# Mutating a nanobody against a FeoA-like domain protein

The target was the ferrous iron transporter FeoA-like domain-containing protein from Eubacteriales.

Target sequence: MNRPLSSIKKGSVVYIQNIESCSQCKHHLEEMGFIPGTPVEVCRCCNKGPLVVAIRGGKIMLGQEMARHIMVK

Starting nanobody, numbered sequentially along the chain: EVQLVESGGGLVQAGGSLRLSCAASGFTVSDADITWYRQAPGKEREWVAAILPTDGEFYADSVKGRFTISRDNSKNTVYLQMNSLKPEDTAVYYCNVFVYTRSGVGNEYWGQGTQVTVSS

A model of the two together, with the target as the first chain:
């Protein structure tokens, strides 16, 4: 079941499926490594606050706006 | 070398104001994801405010309407304006920054923190 990355709890590892409803931000997110099949660990999250995720051996901070477009399983 | 130096903390009476500064070197603040966190004694560190290029400014519910995050690119400095301070705002305030490599992978940096104490 695909869920938005913004809904994933701290400590979970999920896999990128696609980027929805943001054609212009899709390119930006893919350059950052959010491409299908890539594992992502949610390192920090909080209600309405930014997420910190581990991807490609590094960490990225994402706002809720960007994270809600990234679908994972 | 990336460095973050917080300043502007101190003792203030309830209802007062303080402006915290986070002076950055080794990167340009306009390109970075910047967050203020705070930690009260015996509690977990919590986010307070963020300014991200992708999402703009946003705030924790407990400070919305009272705190304002901003940056001054000419001084390479981020600010947290804190108005209508309450005793529950007492904490060490930390500046947090992600600086991204050309490949898009971020390195996280923390300042040493600045103490804010709000007395009744």
């Amino acid at each position: 079941m695909n869920r938005p990355l913004s809904s994933i709890k701290k400590g979970s590892v999920v896999y990128i499926q696609n980027i929805e409803s943001c054609s212009q931000c899709k390119h930006h997110l893919e350059e950052m490594g959010f491409i299908p099949g890539t594992p992502v660990e949610v390192c920090r999250c909080c209600n309405k606050g930014p997420l910190v995720v581990a991807i490609r051996g590094g960490k990225i901070m994402l706002g809720q706006e960007m994270a809600r477009h990234i679908m994972v399983k | 070398e990336v460095q973050l130096v917080e300043s502007g903390g101190g003792l203030v009476q309830a209802g007062g104001s303080l402006r915290l500064s986070c002076a950055a070197s080794g990167f340009t603040v306009s390109d970075a994801d910047i967050t203020w966190y705070r930690q009260a004694p015996g509690k977990e560190r919590e986010w307070v405010a963020a300014i991200l290029p992708t999402d703009g400014e946003f705030y924790a519910d407990s400070v919305k309407g009272r705190f304002t995050i901003s940056r001054d690119n000419s001084k390479n400095t981020v600010y947290l304006q804190m108005n209508s301070l309450k005793p529950e705002d007492t904490a060490v305030y930390y500046c947090n920054v992600f600086v991204y490599t050309r490949s898009g992978v971020g390195n996280e940096y923390w300042g040493q923190g600045t103490q804010v104490t709000v007395s009744s």

Every structure and outcome here reflects a computed view of the interface, and none was measured in a lab.

1. Against the target, the form with T54H and D55E was predicted to perform better than the starting design. In CDR2, Thr54 had rested on target Met66, whereas His54 lay against target His28, a helix residue. Binder Asp55 had touched target Gly63 and hydrogen-bonded to the Glu65 backbone. Glu55, a methylene longer, bonded to the backbone of target Gly63 and Met66 and packed against both, while binder Phe58 lost contact with target Gly49. Extra reach may have helped, though this variant did not separate the mutations. Both were carried forward as the running best.

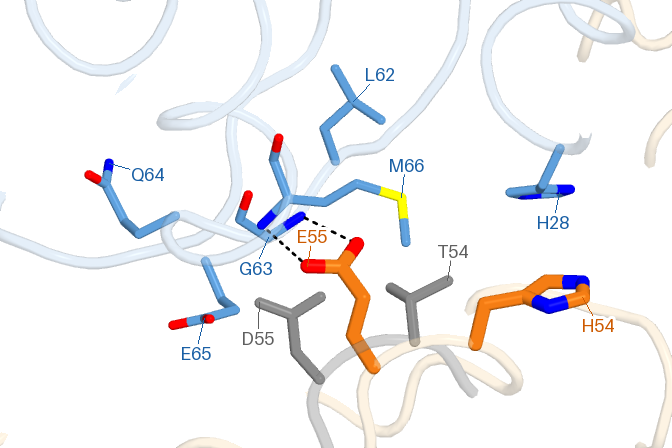
T54H and D55E near target His28, Gly63, Glu65 and Met66, with old side chains in gray, new ones in orange and target residues in blue. Only one of the repeated predictions is pictured each time, with dashes for its possible hydrogen bonds; the description keeps to bonds found in a majority of the models.

2. F98I and V105T in CDR3 gave what was likely a better binder than the running best. Ile98 covered the same target strand residues as Phe98 had: Val52, Lys59 and Met61. Binder Val105 had only grazed target Gly58 and Lys59, but Thr105, similar in shape with a hydroxyl replacing a methyl, settled against Gly58 and Ile60. Binder Tyr37 and Ala50 picked up target Arg44 and Pro50 respectively, and the binder's Ser103 backbone gained a hydrogen bond to target Arg56. Binder His54 and Glu55 gave up their packing on target His28 and Gly63. The pair may have let CDR3 sit more snugly, and both were kept.

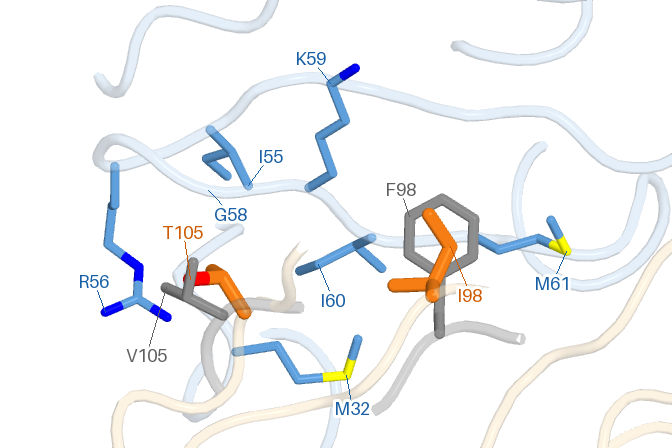
F98I and V105T beside target Arg56, Gly58, Lys59, Ile60 and Met61.

3. Incorporating Y100R and T105A was predicted to reduce affinity. In CDR3, Arg100 preserved the tyrosine's packing on target Ile60 and its hydrogen bond to the Met61 backbone. Binder Ala105 still met target Gly58 but no longer reached Ile60. The binder gained contacts through Asp33 and Phe58 and lost those through Tyr37 and Ala50. Thinner coverage of the target's hydrophobic Ile60 could have been responsible, as could a new positive charge near an already basic surface. Neither mutation was kept.

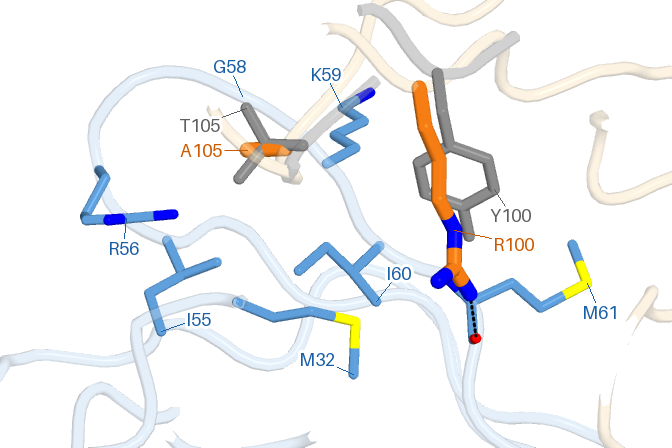
Y100R and T105A with target Gly58, Ile60 and Met61.

4. With S103D, the nanobody was expected to bind the target far worse than the running best. Ser103 in CDR3 had hydrogen-bonded through its backbone to target Arg56, whereas Asp103 found no lasting partner. The binding pose shifted, taking binder Thr105 off target Gly58 and Ile60, and binder Glu55 off target Met66. An acid near an arginine looks attractive on paper, but the original bond came from the main chain, and aspartate may have disturbed the loop shape that presented it. Ser103 stayed.

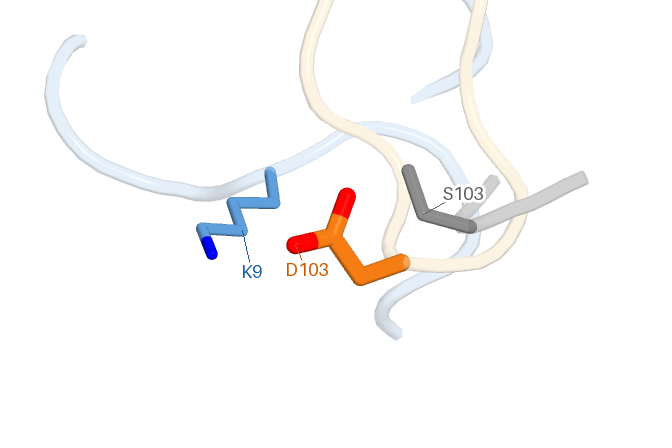
S103D with target Lys9, the old binder laid onto the new pose.

5. Against the target, the E108Y form performed far worse in the predictions than the running best. Glu108 in CDR3 had formed salt bridges with target Arg44 and Lys59, both on strands, and had also leaned on the lysine. The tyrosine variant could not be placed reliably, so its contacts were unknown. A bulky neutral ring cannot balance those positive charges, which suggested that the charge pairing helped anchor the complex. The mutation was dropped.

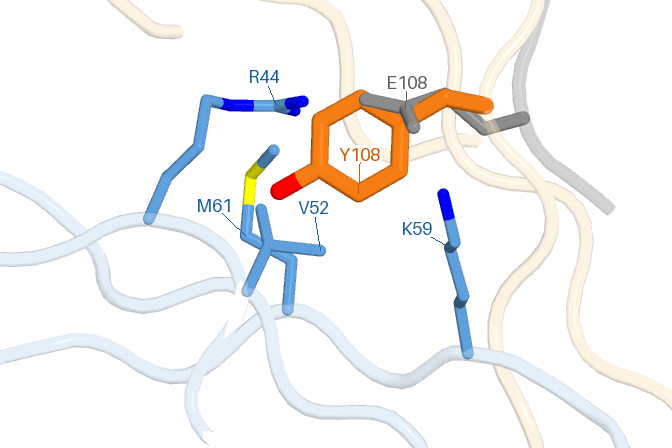
E108Y laid onto the earlier design's pose, with target Arg44, Val52, Lys59 and Met61.

6. E55D in CDR2 likely made a poorer binder than the running best. Glu55 had hydrogen-bonded to the backbone of target Gly63 and rested against Met66, while Asp55 held no consistent contact. This reversion isolated one mutation from the first variant. With the charge unchanged, it pointed to side-chain length as the useful feature, and Glu55 was retained.

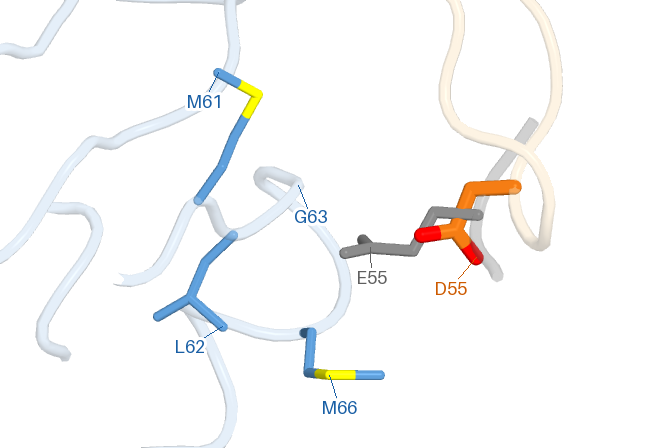
E55D next to target Met61, Leu62, Gly63 and Met66.

7. Incorporating T105D was predicted to reduce affinity sharply. Binder Thr105 had lain against target Gly58 and Ile60, and with aspartate no dependable binding arrangement emerged. Pressing a carboxylate against a largely nonpolar patch strips away its water with little in return, a plausible reason for the loss. The running best was unchanged.

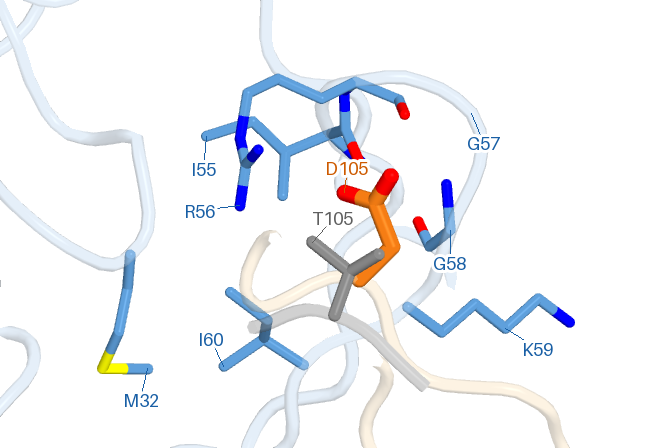
T105D superimposed on the earlier design's pose, with target Arg56, Gly58 and Ile60.

8. With E55D and I98T, the nanobody was expected to bind far worse. Binder Glu55 had engaged target Gly63 and Met66, and binder Ile98 had covered target Val52, Lys59 and Met61. The variant's position on the target was too uncertain to assign new contacts. Since E55D alone had done less damage, the smaller, polar Thr98 probably added to the loss by serving that hydrophobic patch poorly. Both were discarded.

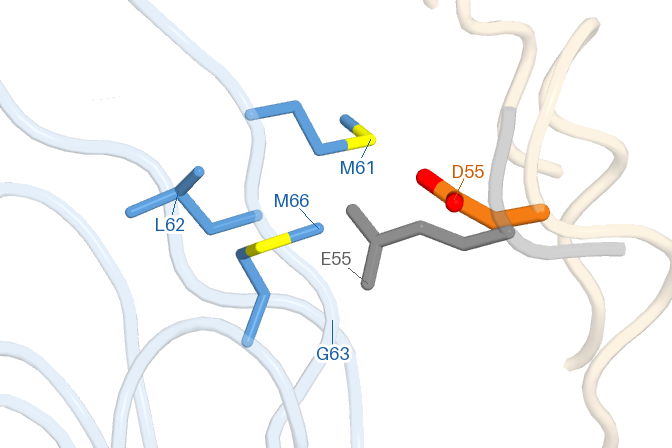
E55D near target Gly63 and Met66, with the variant laid onto the earlier design's pose.

9. Against the target, the P53I form was predicted to outperform the running best. Neither proline nor isoleucine at this CDR2 position made a persistent contact with the target, so the contacts did not explain the gain. Removing proline's backbone constraint might have let the loop settle more comfortably, but that was only a guess. P53I joined the running best.

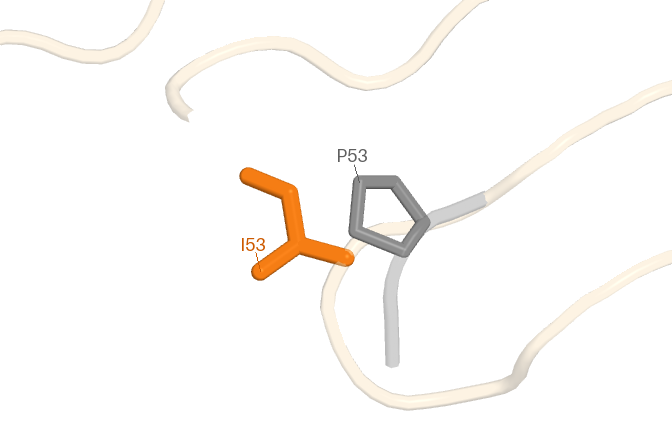
P53I in the binder, with no target residue close enough to be drawn.

10. E55R and N96I together gave what was likely a far poorer binder than the running best. Binder Arg55 still touched target Met66 but lacked glutamate's hydrogen bond to the Gly63 backbone. In CDR3, Asn96 had hydrogen-bonded to target Arg44, which the nonpolar Ile96 only brushed. Binder Glu108 and Trp110 also lost their packing on target Lys59 and Arg44 respectively, although binder Thr35 gained target Met61. Each mutation removed a side-chain hydrogen-bond acceptor, so either could have hurt, and neither was kept.

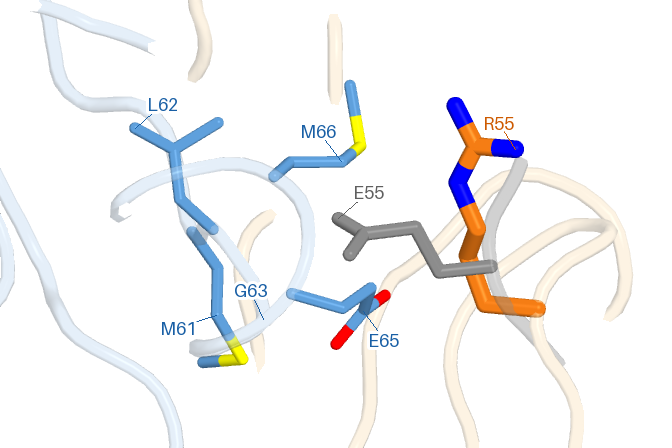
E55R beside target Gly63, Glu65 and Met66.

11. Incorporating D33E and G106Y greatly reduced the predicted affinity. Asp33 in CDR1 had rested on target Met61, and Gly106 in CDR3 had paired backbone to backbone with target Lys59. No trustworthy pose was found for the variant. Such close main-chain pairing may have left no room for a tyrosine ring, though a contribution from Glu33 could not be excluded. Both mutations were dropped.

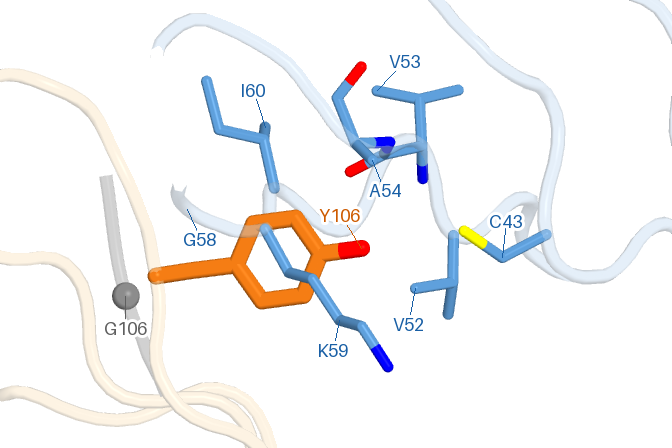
G106Y overlaid on the earlier design's pose, with target Val52, Gly58, Lys59 and Ile60.

12. With H54F and F58Y in CDR2, the nanobody was expected to bind about as well as the running best. There, binder His54 was again lying against target His28, and Phe54 did the same. Binder Phe58 had no stable contact, and Tyr58 only skimmed target Gly63 and Glu65. Exchanging one ring for another apparently changed little, and the running best stood.

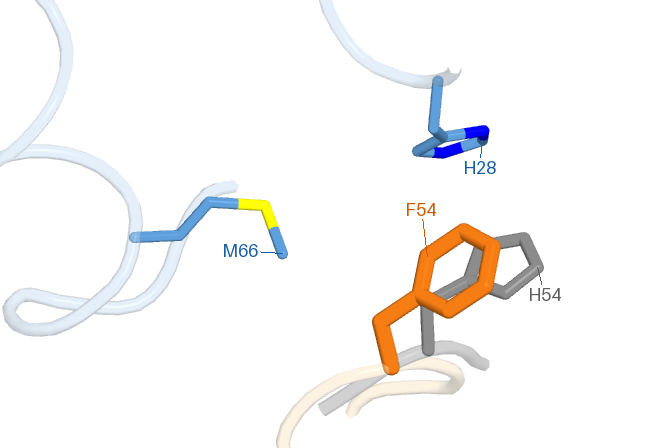
H54F with target His28 and Met66.

13. Against the target, the T28S form was computed to perform on a par with the running best. Neither threonine nor serine at this CDR1 position engaged the target consistently, so removing a methyl group presumably had little to disturb. Binder Thr28 stayed.

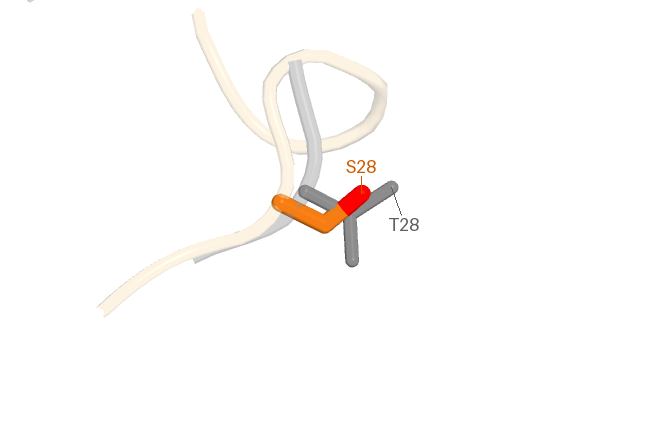
T28S in the binder, with no target residue near enough to show.

14. D33T and T105I likely made a far poorer binder than the running best. Binder Thr33 kept the aspartate's contact with target Met61. Binder Thr105 had fitted against target Arg56, Gly58 and Ile60, but Ile105 only grazed Arg56 and Gly58. Binder Asn96 lost its hydrogen bond to target Arg44, while binder Thr35 and Leu52 gained target Met61 and Pro50 respectively. The larger isoleucine may have fitted badly despite being more hydrophobic, although D33T could have shared the blame. Neither was carried forward.

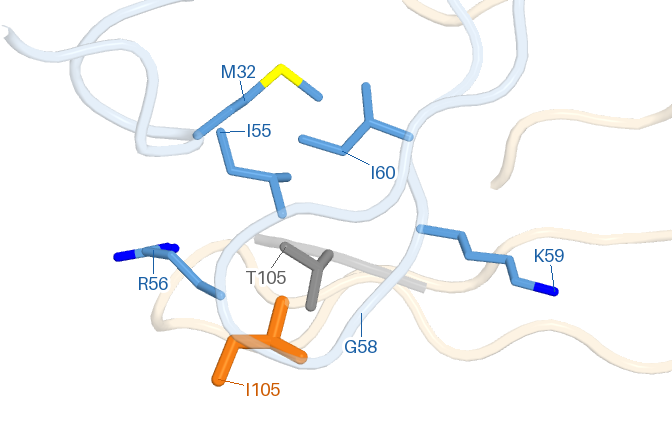
T105I among target Arg56, Gly58, Lys59 and Ile60.

15. Incorporating A50F and I98V was predicted to cut affinity severely. Ala50 in CDR2 had made only glancing contact with target Pro50, while binder Ile98 had sat on target Val52, Lys59 and Met61. The variant had no reliable placement. Phenylalanine might have crowded the target loop, or valine might have underfilled the hydrophobic patch, and the two effects could not be told apart. Both were rejected.

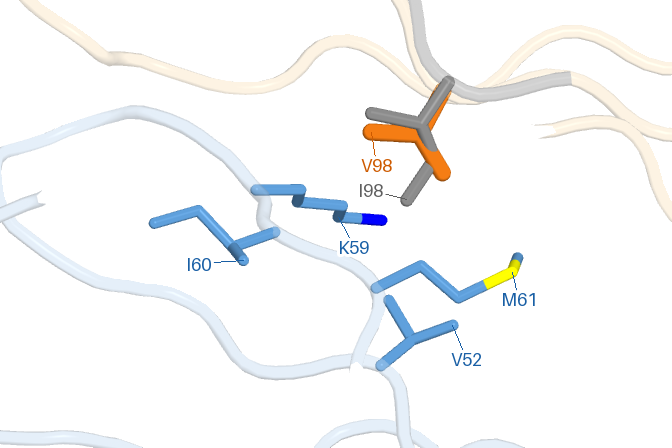
I98V laid onto the earlier design's pose, with target Val52, Lys59, Ile60 and Met61.

16. With Y100L and S103P in CDR3, the nanobody was expected to bind far worse. Tyr100 had packed against target Ile60 and hydrogen-bonded to the Met61 backbone, whereas binder Leu100 merely brushed target Lys59. Binder Pro103 preserved the backbone bond to target Arg56. Binder Thr105 came off target Gly58 and Ile60, and binder Glu55 gained packing on target Gly63. Losing the tyrosine's contacts seemed the simplest explanation, but proline could also have reshaped the loop. Neither was kept.

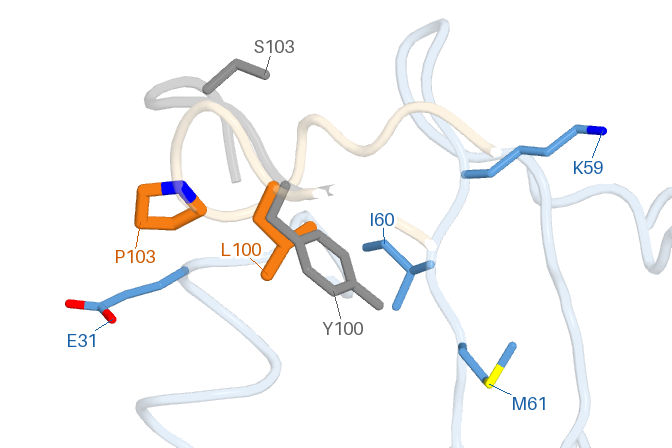
Y100L and S103P near target Glu31, Lys59, Ile60 and Met61.

17. Against the target, the form with L52K and S103G was predicted to perform worse than the running best. Leu52 in CDR2 had covered target Met61 and Leu62. Lys52 stayed on Met61 and added a hydrogen bond to its backbone, but left Leu62. Binder Gly103 retained the backbone bond to target Arg56. However, binder Glu55 lost target Gly63 and Met66, and binder Asn96 lost its bond to target Arg44. Those losses probably outweighed the new hydrogen bond, and both mutations were dropped.

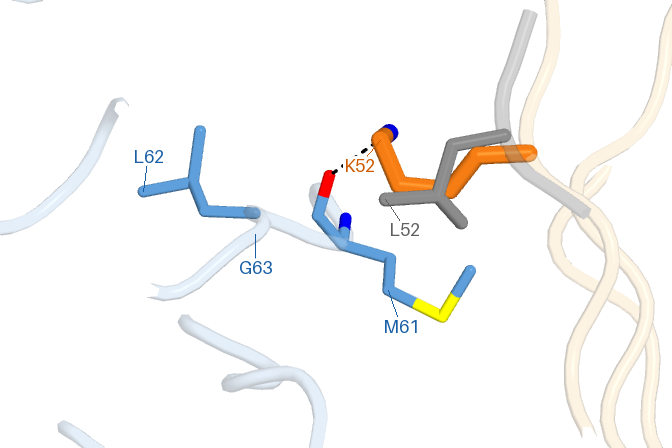
L52K beside target Met61, Leu62 and Gly63.

The best design overall was variant 9, carrying P53I, T54H, D55E, F98I and V105T. It was predicted to bind far better than the starting nanobody, with a confidently modelled interface.

Final sequence: EVQLVESGGGLVQAGGSLRLSCAASGFTVSDADITWYRQAPGKEREWVAAILIHEGEFYADSVKGRFTISRDNSKNTVYLQMNSLKPEDTAVYYCNVIVYTRSGTGNEYWGQGTQVTVSS

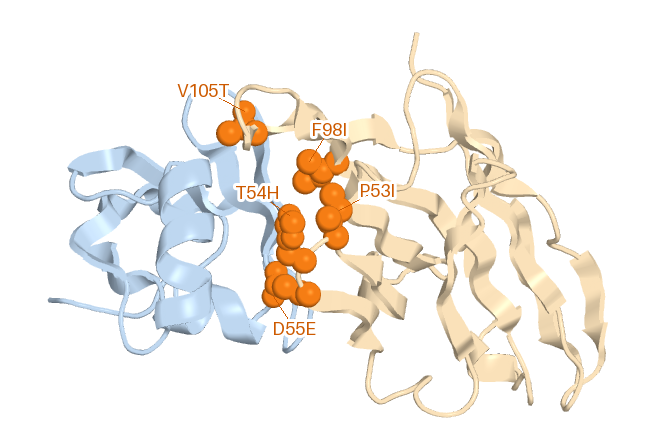
The whole final complex, with the target in pale blue, the binder in pale orange and side chains that differ from the start as orange spheres.

The predictions favored a CDR3 fitted closely along the target strand from Gly58 to Met61. On the binder, that meant hydrophobic Ile98 over target Val52, Lys59 and Met61, Tyr100 for packing and hydrogen bonding, compact, neutral Thr105, and Gly106 for backbone pairing. The target's basic residues were met by acidic or polar partners: binder Glu108 bridged target Arg44 and Lys59, and binder Asn96 and Tyr37 hydrogen-bonded to that same arginine. In the framework, Asp61 paired with target Lys48, and Trp47 covered the surrounding target loop.

In CDR2, the predictions favored nonpolar Leu52, isoleucine over proline at 53, a ring at 54 against target His28, and a glutamate at 55 long enough to reach the target's Gly63 backbone.

The clearest things to avoid in the binder, each predicted to be harmful on its own, were aspartate at 55, 103 or 105 and tyrosine in place of Glu108. Bulk at 50, 105 or 106, smaller residues at 98 and replacements for Tyr100 also looked unfavorable, though that evidence came only from paired mutations.